Biochemist: The target is 1,4-dihydroxy-2-naphthoyl-CoA hydrolase: MEPSTHFERPVRIRFSHCDPAGIVFFPQYLVMTNALVEDWFNEALDINYAAMISKRRVGLPIVKLDCTFSKPSQMGDTLVLSLALERIGARSVGIVIDAQSHGEMRFLARQVLVTTSLESGVSIEIPDDIRAALTRFNPAALADVKDELKNEVKETRS

The starting design is a 73-residue minibinder: GIPRDFFTMDDLERILAELTRKVPRRARPDFVWRVVIEAIGVNVARVIARKRRADSDEYVLQYEADIPLPPRN

Structure prediction before any mutation:
Amino acid sequence: MEPSTHFERPVRIRFSHCDPAGIVFFPQYLVMTNALVEDWFNEALDINYAAMISKRRVGLPIVKLDCTFSKPSQMGDTLVLSLALERIGARSVGIVIDAQSHGEMRFLARQVLVTTSLESGVSIEIPDDIRAALTRFNPAALADVKDELKNEVKETRS
Amino acid sequence: GIPRDFFTMDDLERILAELTRKVPRRARPDFVWRVVIEAIGVNVARVIARKRRADSDEYVLQYEADIPLPPRN
């Protein structure tokens, strides 16, 4: 039995998500996943996302995005988006997001995000409060010390 | 400007627009698309799009490009 490590939200597919035939086009799934990450920070991690960006000047840009687009979604569908935290590195966060309708997979994304100073433009170690919140959300996602050292070396090349 | 090895939301929007023009914009029932976007070096991201039939596990390359990530500031 595993503890719950998912953050879920329903999304109603709207006219603005769709091409003229009423089918969701691929980039709109990524808009949905970005919104889910913001909600996850605000609602599950209890970290004010807007303040993180605008006041703390810490961003969470993507370095890798691996998406699978399966069956079409139509205007009026309700998708359940589910986020799982897979990895907490020294400067990086690995997540998986899927979108399903009645248990049927429509979209799957694996993302690697990097904590970055918006003032300097370089990656930074995950701030302590963010690291603590991520760890509370899924302690099993913690990378070991060796992986953290490798990530730090890789992330200082700016 | 400052070199970078990650992409911002502005980059993602630009890459998604480019992808939409060169790869079908929507799913079709018979096919599964896999798209990987990765920062692969200073000021460069790679985009690879592959397609398979829904009843097969063999992907076929449909699109590959290295996309510039202009330096910031």

Where do they meet?

Structural biologist: A binder strand, V32 to A39, pairs with the target strand running from I62 to F69, and binder loop residue F7 extends the backbone hydrogen bonding. The binder's first helix and the following loop cover target I23, F26, P27 and L30. All structures and binding changes here are computed, with no measurement to confirm them.

Biochemist: Binder A27 touches target F26 and P72, while V35 meets target C67 and F69. Is the binder improved by A27Y with V35Y?

Structural biologist: It appears not; predicted binding hardly changes, so the start remains the current lead. Y35 keeps the backbone bond to target C67 and adds target F26, but Y27 has no stable contact. A gain and a loss may cancel.

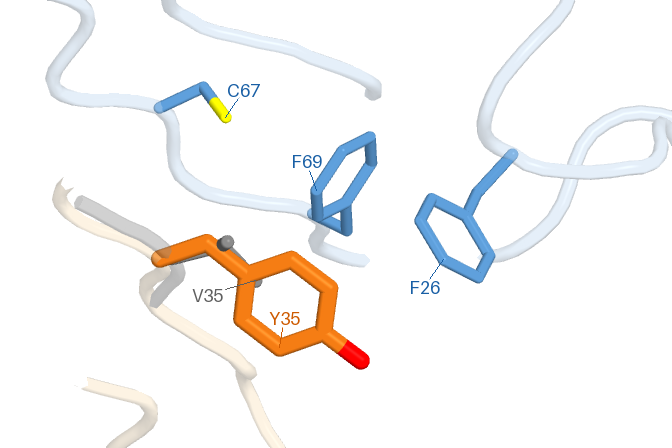
V35Y beside target F26, C67 and F69, with the old side chain gray, the new one orange and target residues blue. The close-ups each come from a single predicted structure, whose polar contacts are dashed; the discussion ignores those that don't recur across predictions.

Biochemist: On the binder strand, W33 lies against target F26 and F69, and E38 against target K64. Would W33Y with E38Y be worth keeping?

Structural biologist: Not especially; modelled binding barely moves. Both tyrosines retain the old contacts, which suggests neither original side chain is uniquely suited.

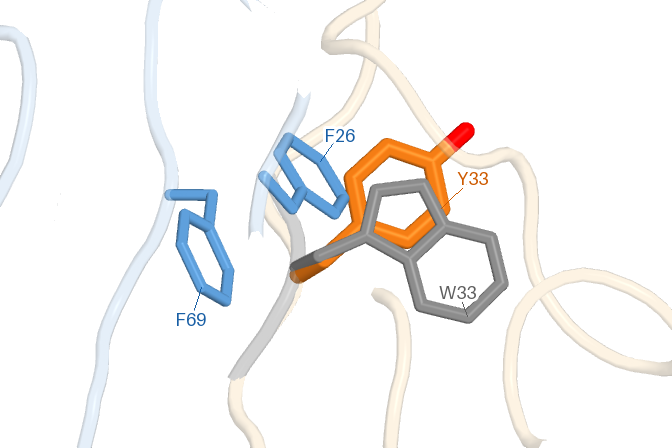
W33Y with target F26 and F69.

Biochemist: Binder F7 touches target I62 and V63, R34 forms a salt bridge with target D66, and I37 meets target L65. Assume F7V, R34T and I37M are introduced. Is binding predicted to drop?

Structural biologist: Yes, sharply, so they are set aside. V7 keeps only its backbone bond and T34 loses the salt bridge, while M37 preserves its contacts. Either loss could contribute, but this round cannot separate the substitutions.

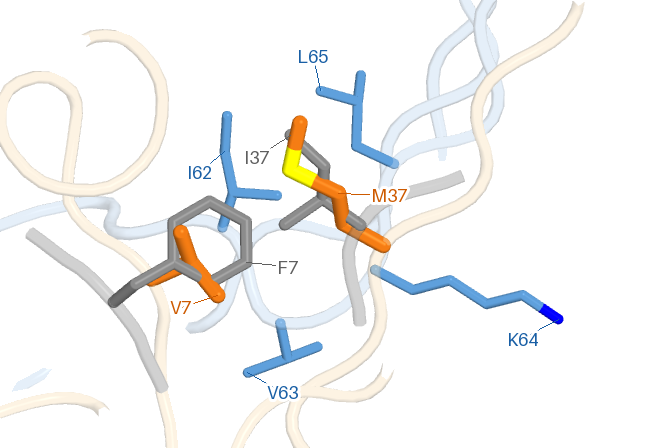
F7V and I37M along target I62 to L65.

Biochemist: Back to binder W33, on target F26 and F69, and E38, on target K64. W33M with E38Q: good idea or bad for binding?

Structural biologist: Neither, really; predicted binding holds steady. M33 loses the packing against target F69 but keeps their backbone bond, and Q38 still meets target K64. Binder L16 now reaches target F69, perhaps compensating.

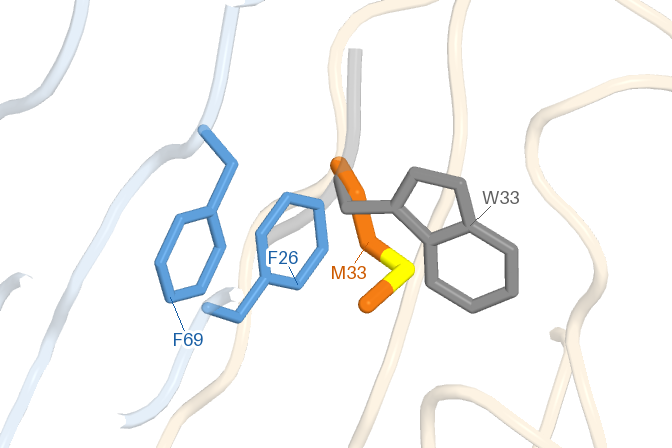
W33M with target F26 and F69.

Biochemist: Binder helix residue L16 rests on target P27 and L30, loop residue P29 grazes target P72, and V36 meets target D66. Do L16K, P29F and V36L improve things?

Structural biologist: It appears not; computed binding worsens and the current lead stays. K16 trades target L30 for F25, F29 lies against target I23 and P72, and L36 adds target K64. A charge on that nonpolar patch may be costly, though lysine's effect is not isolated.

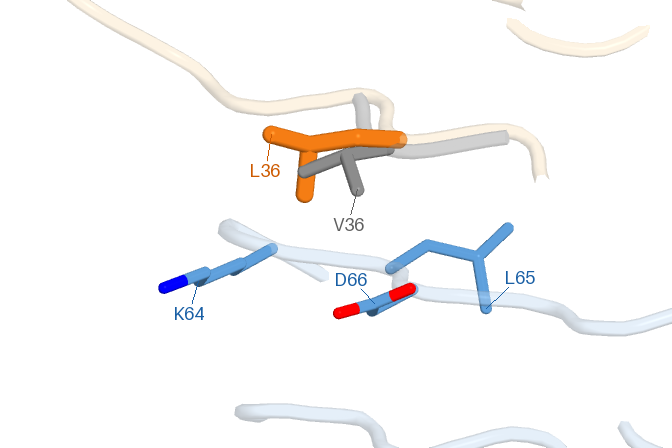
V36L with target K64, L65 and D66.

Biochemist: If L16Q alone replaces that leucine over target P27 and L30, is it worth keeping?

Structural biologist: Not especially; predicted binding is about the same. Q16 touches target F26 and P27, so an uncharged polar side chain seems acceptable here.

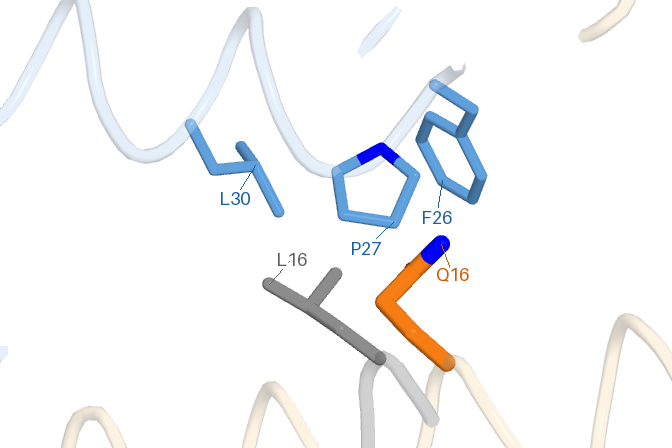
L16Q with target F26, P27 and L30.

Biochemist: Assume R34Y alone, replacing the binder's salt bridge partner for target D66. Is binding expected to drop?

Structural biologist: Yes, it is predicted to drop, so arginine stays. Y34 touches target D66 and hydrogen-bonds to it, but a neutral hydroxyl apparently cannot replace the attraction between opposite charges. That also fits the earlier decline involving R34T.

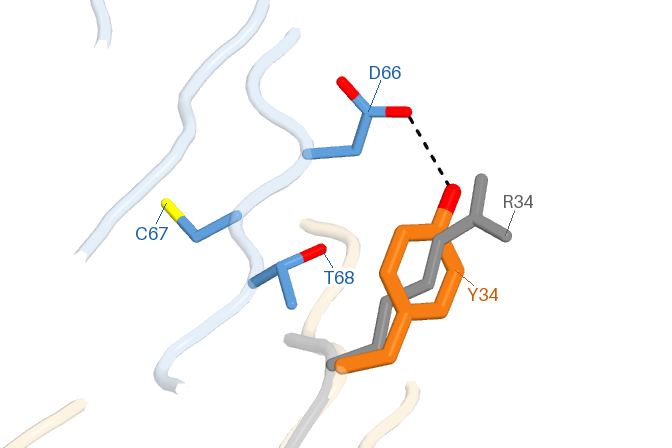
R34Y with target D66, C67 and T68.

Biochemist: Binder F7 sits against target I62 and V63. F7L: good idea or bad?

Structural biologist: Good idea; predicted affinity rises, and this becomes the current lead. L7 keeps the backbone bond and packing with target I62 but loses V63. The contacts do not explain the gain.

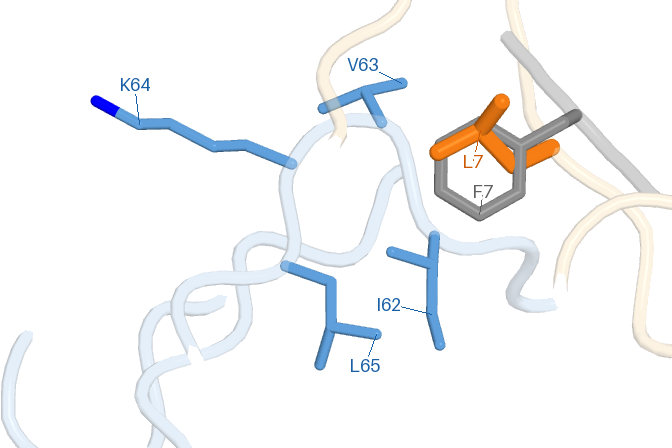
F7L along target I62 to L65.

Biochemist: Binder L7 now meets target I62. P24, ending the helix, has no stable contact, and R25 skims target F25 and F26. Is the binder improved by L7F, P24M and R25G?

Structural biologist: It appears so in the predictions, and all three carry forward. M24 reaches target F26 and F69, G25 just grazes target F26, and F7 leans on target V63. Binder L16, A17 and R26 also gain contacts. Flexible, nonpolar methionine against aromatic rings is a plausible cause, although glycine could help the loop settle.

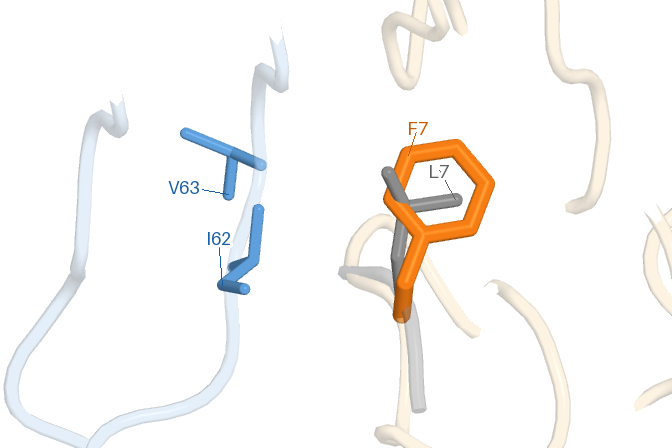
L7F with target I62 and V63.

Biochemist: Binder helix residue E13 brushes target P27, L30 and V31. R26 forms a salt bridge with target D19 and touches A21 and I23 there, while V35 meets target C67 and F69. Would E13W, R26W and V35L be worth adopting?

Structural biologist: No, modelled binding declines steeply. W13 rests on target P27 and V31, and L35 keeps its strand pairing, but W26 loses the salt bridge. Binder L12, L16 and A17 also lose contacts, so the added bulk may displace the helix.

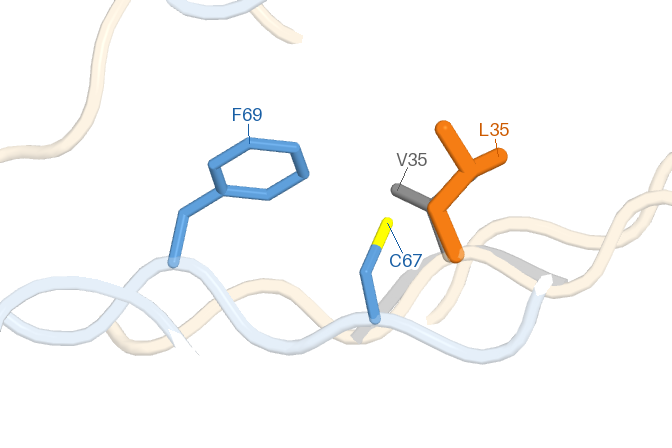
V35L with target C67 and F69.

Biochemist: In the binder's opening loop, I2 grazes target S120, F6 touches target P61, and F7 target V63. Assume I2V, F6L and F7V. Is binding predicted to fall?

Structural biologist: No, it is predicted to stay level, leaving the current lead unchanged. V2 has no stable contact, L6 adds target T116, and V7 keeps its backbone bond to target I62. Valine is tolerated here, which casts more suspicion on R34T in the earlier round.

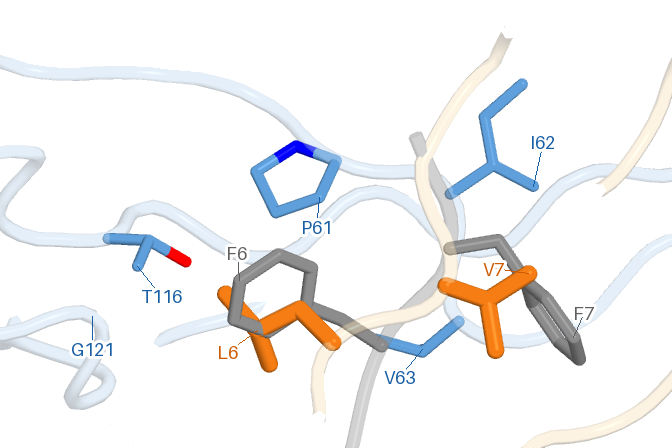
F6L and F7V with target P61, I62, V63 and T116.

Biochemist: Binder A27 meets target F26 and P72, and V36 target D66. A27Q with V36T: good idea or bad?

Structural biologist: Neither; computed binding holds steady. Q27 adds a hydrogen bond to the backbone of target S70, but T36 makes only glancing contact and binder R26 leaves target I23, possibly offsetting it.

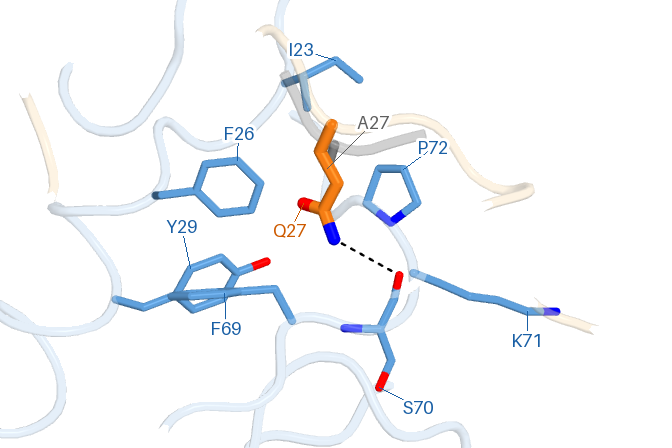
A27Q with target F26, S70 and P72.

Biochemist: Binder E38 lies against target K64. Does E38D improve the design?

Structural biologist: It appears not; predicted binding is much the same. The shorter acid still reaches target K64, so length seems unimportant here.

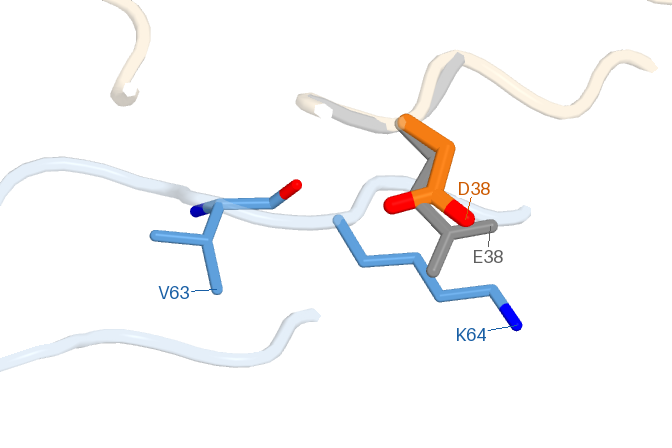
E38D with target V63 and K64.

Biochemist: Binder L16 now touches target F26, P27, L30 and F69, and A17 touches target F25. Would L16I with A17L be worth keeping?

Structural biologist: Not especially; expected binding barely changes. Both keep their partners, while binder E13 gains target L30 and binder M24 loses target F69. The helix seems merely to redistribute its packing.

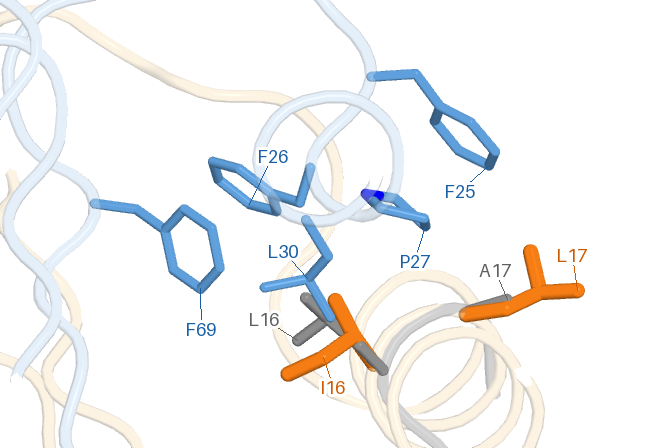
L16I and A17L with target F25, F26, P27, L30 and F69.

Biochemist: Binder helix residue L12 presses on target I62 and L65, and R72, near the chain's end, grazes target G121. Assume L12A and R72L. Is binding predicted to drop?

Structural biologist: No, it is predicted to rise, making this the current lead. A12 only brushes target L30 and L65, and L72 has no stable contact, but binder F7 gains packing against target I62, K64 and L65. Alanine may make room for that ring, though neither substitution is isolated.

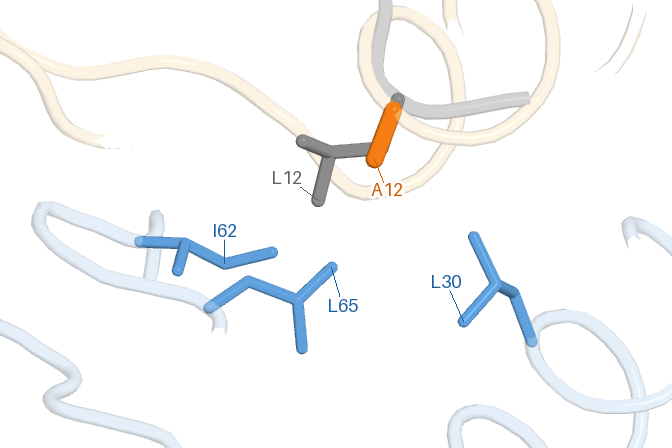
L12A with target L30, I62 and L65.

Biochemist: Binder F7 now spans target I62 to L65, helix residue M9 meets target L30, N34 and I62, and A27 meets target F26 and P72. F7L, M9L and A27Q: good idea or bad?

Structural biologist: Neither; predicted binding holds, and none is kept. L7 contacts only target I62, and L9 loses target L30. New hydrogen bonds, from Q27 to target S70 and binder E13 to target N34, may balance the lost packing.

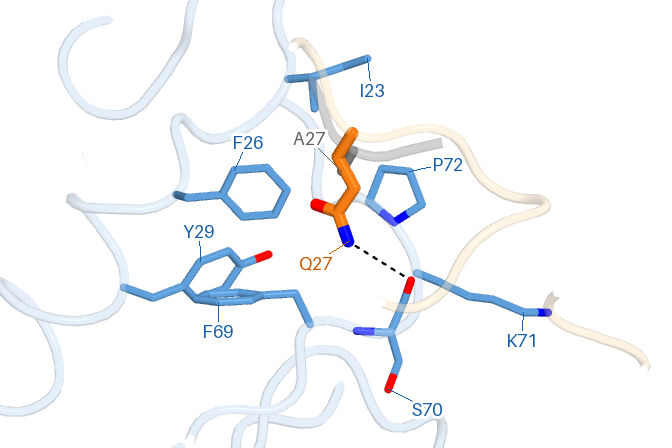
A27Q among target I23, F26, S70 and P72.

Biochemist: Take binder F7 on that same stretch, L16 on the patch around target F26, and R26 paired with target D19. Is the binder improved by F7L, L16M and R26P?

Structural biologist: It appears not; modelled binding stays level. L7 again contacts only target I62, M16 keeps leucine's partners, and P26 loses the salt bridge. That bridge seems dispensable in this combination, so its loss alone may not explain the decline involving R26W.

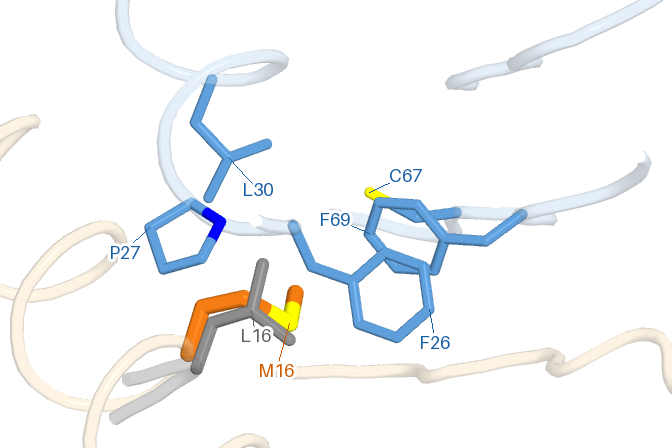
L16M with target F26, P27, L30 and F69.

Biochemist: Which design comes out best overall?

Structural biologist: The one carrying L12A, P24M, R25G and R72L, with phenylalanine at position 7 as in the start. It is predicted to bind far better than the start, with a confidently modelled interface: GIPRDFFTMDDAERILAELTRKVMGRARPDFVWRVVIEAIGVNVARVIARKRRADSDEYVLQYEADIPLPPLN

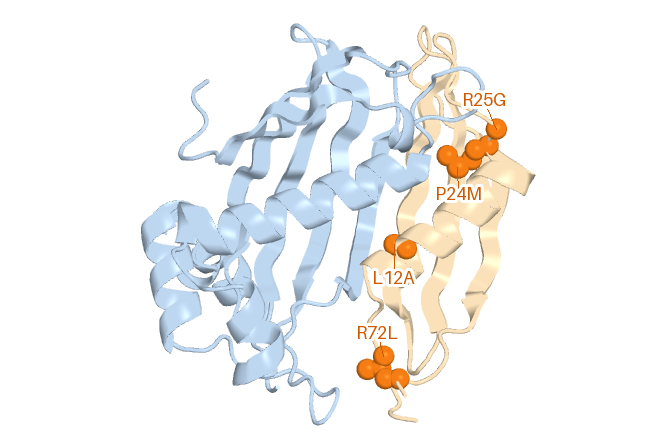
The final complex, with the target pale blue, the binder pale orange and side chains that differ from the start as orange spheres.

Biochemist: What does this target want from a binder?

Structural biologist: The predictions favor backbone pairing with target I62 to F69 through binder positions 7, 33, 35, 37 and 39, plus arginine at 34 facing target D66. They favor nonpolar helix residues, such as L16 and M24, over target F26 and F69, with M24 accompanied by G25. Leucine or phenylalanine suits binder position 7, and the ring packs most broadly with a small residue at 12. Binder positions 27, 33 and 38 tolerate variety.

They argue against replacing binder R34 and, less certainly because the substitutions come in groups, against lysine at 16 or combined bulk at 13, 26 and 35. An extra contact alone is no assurance of better predicted binding.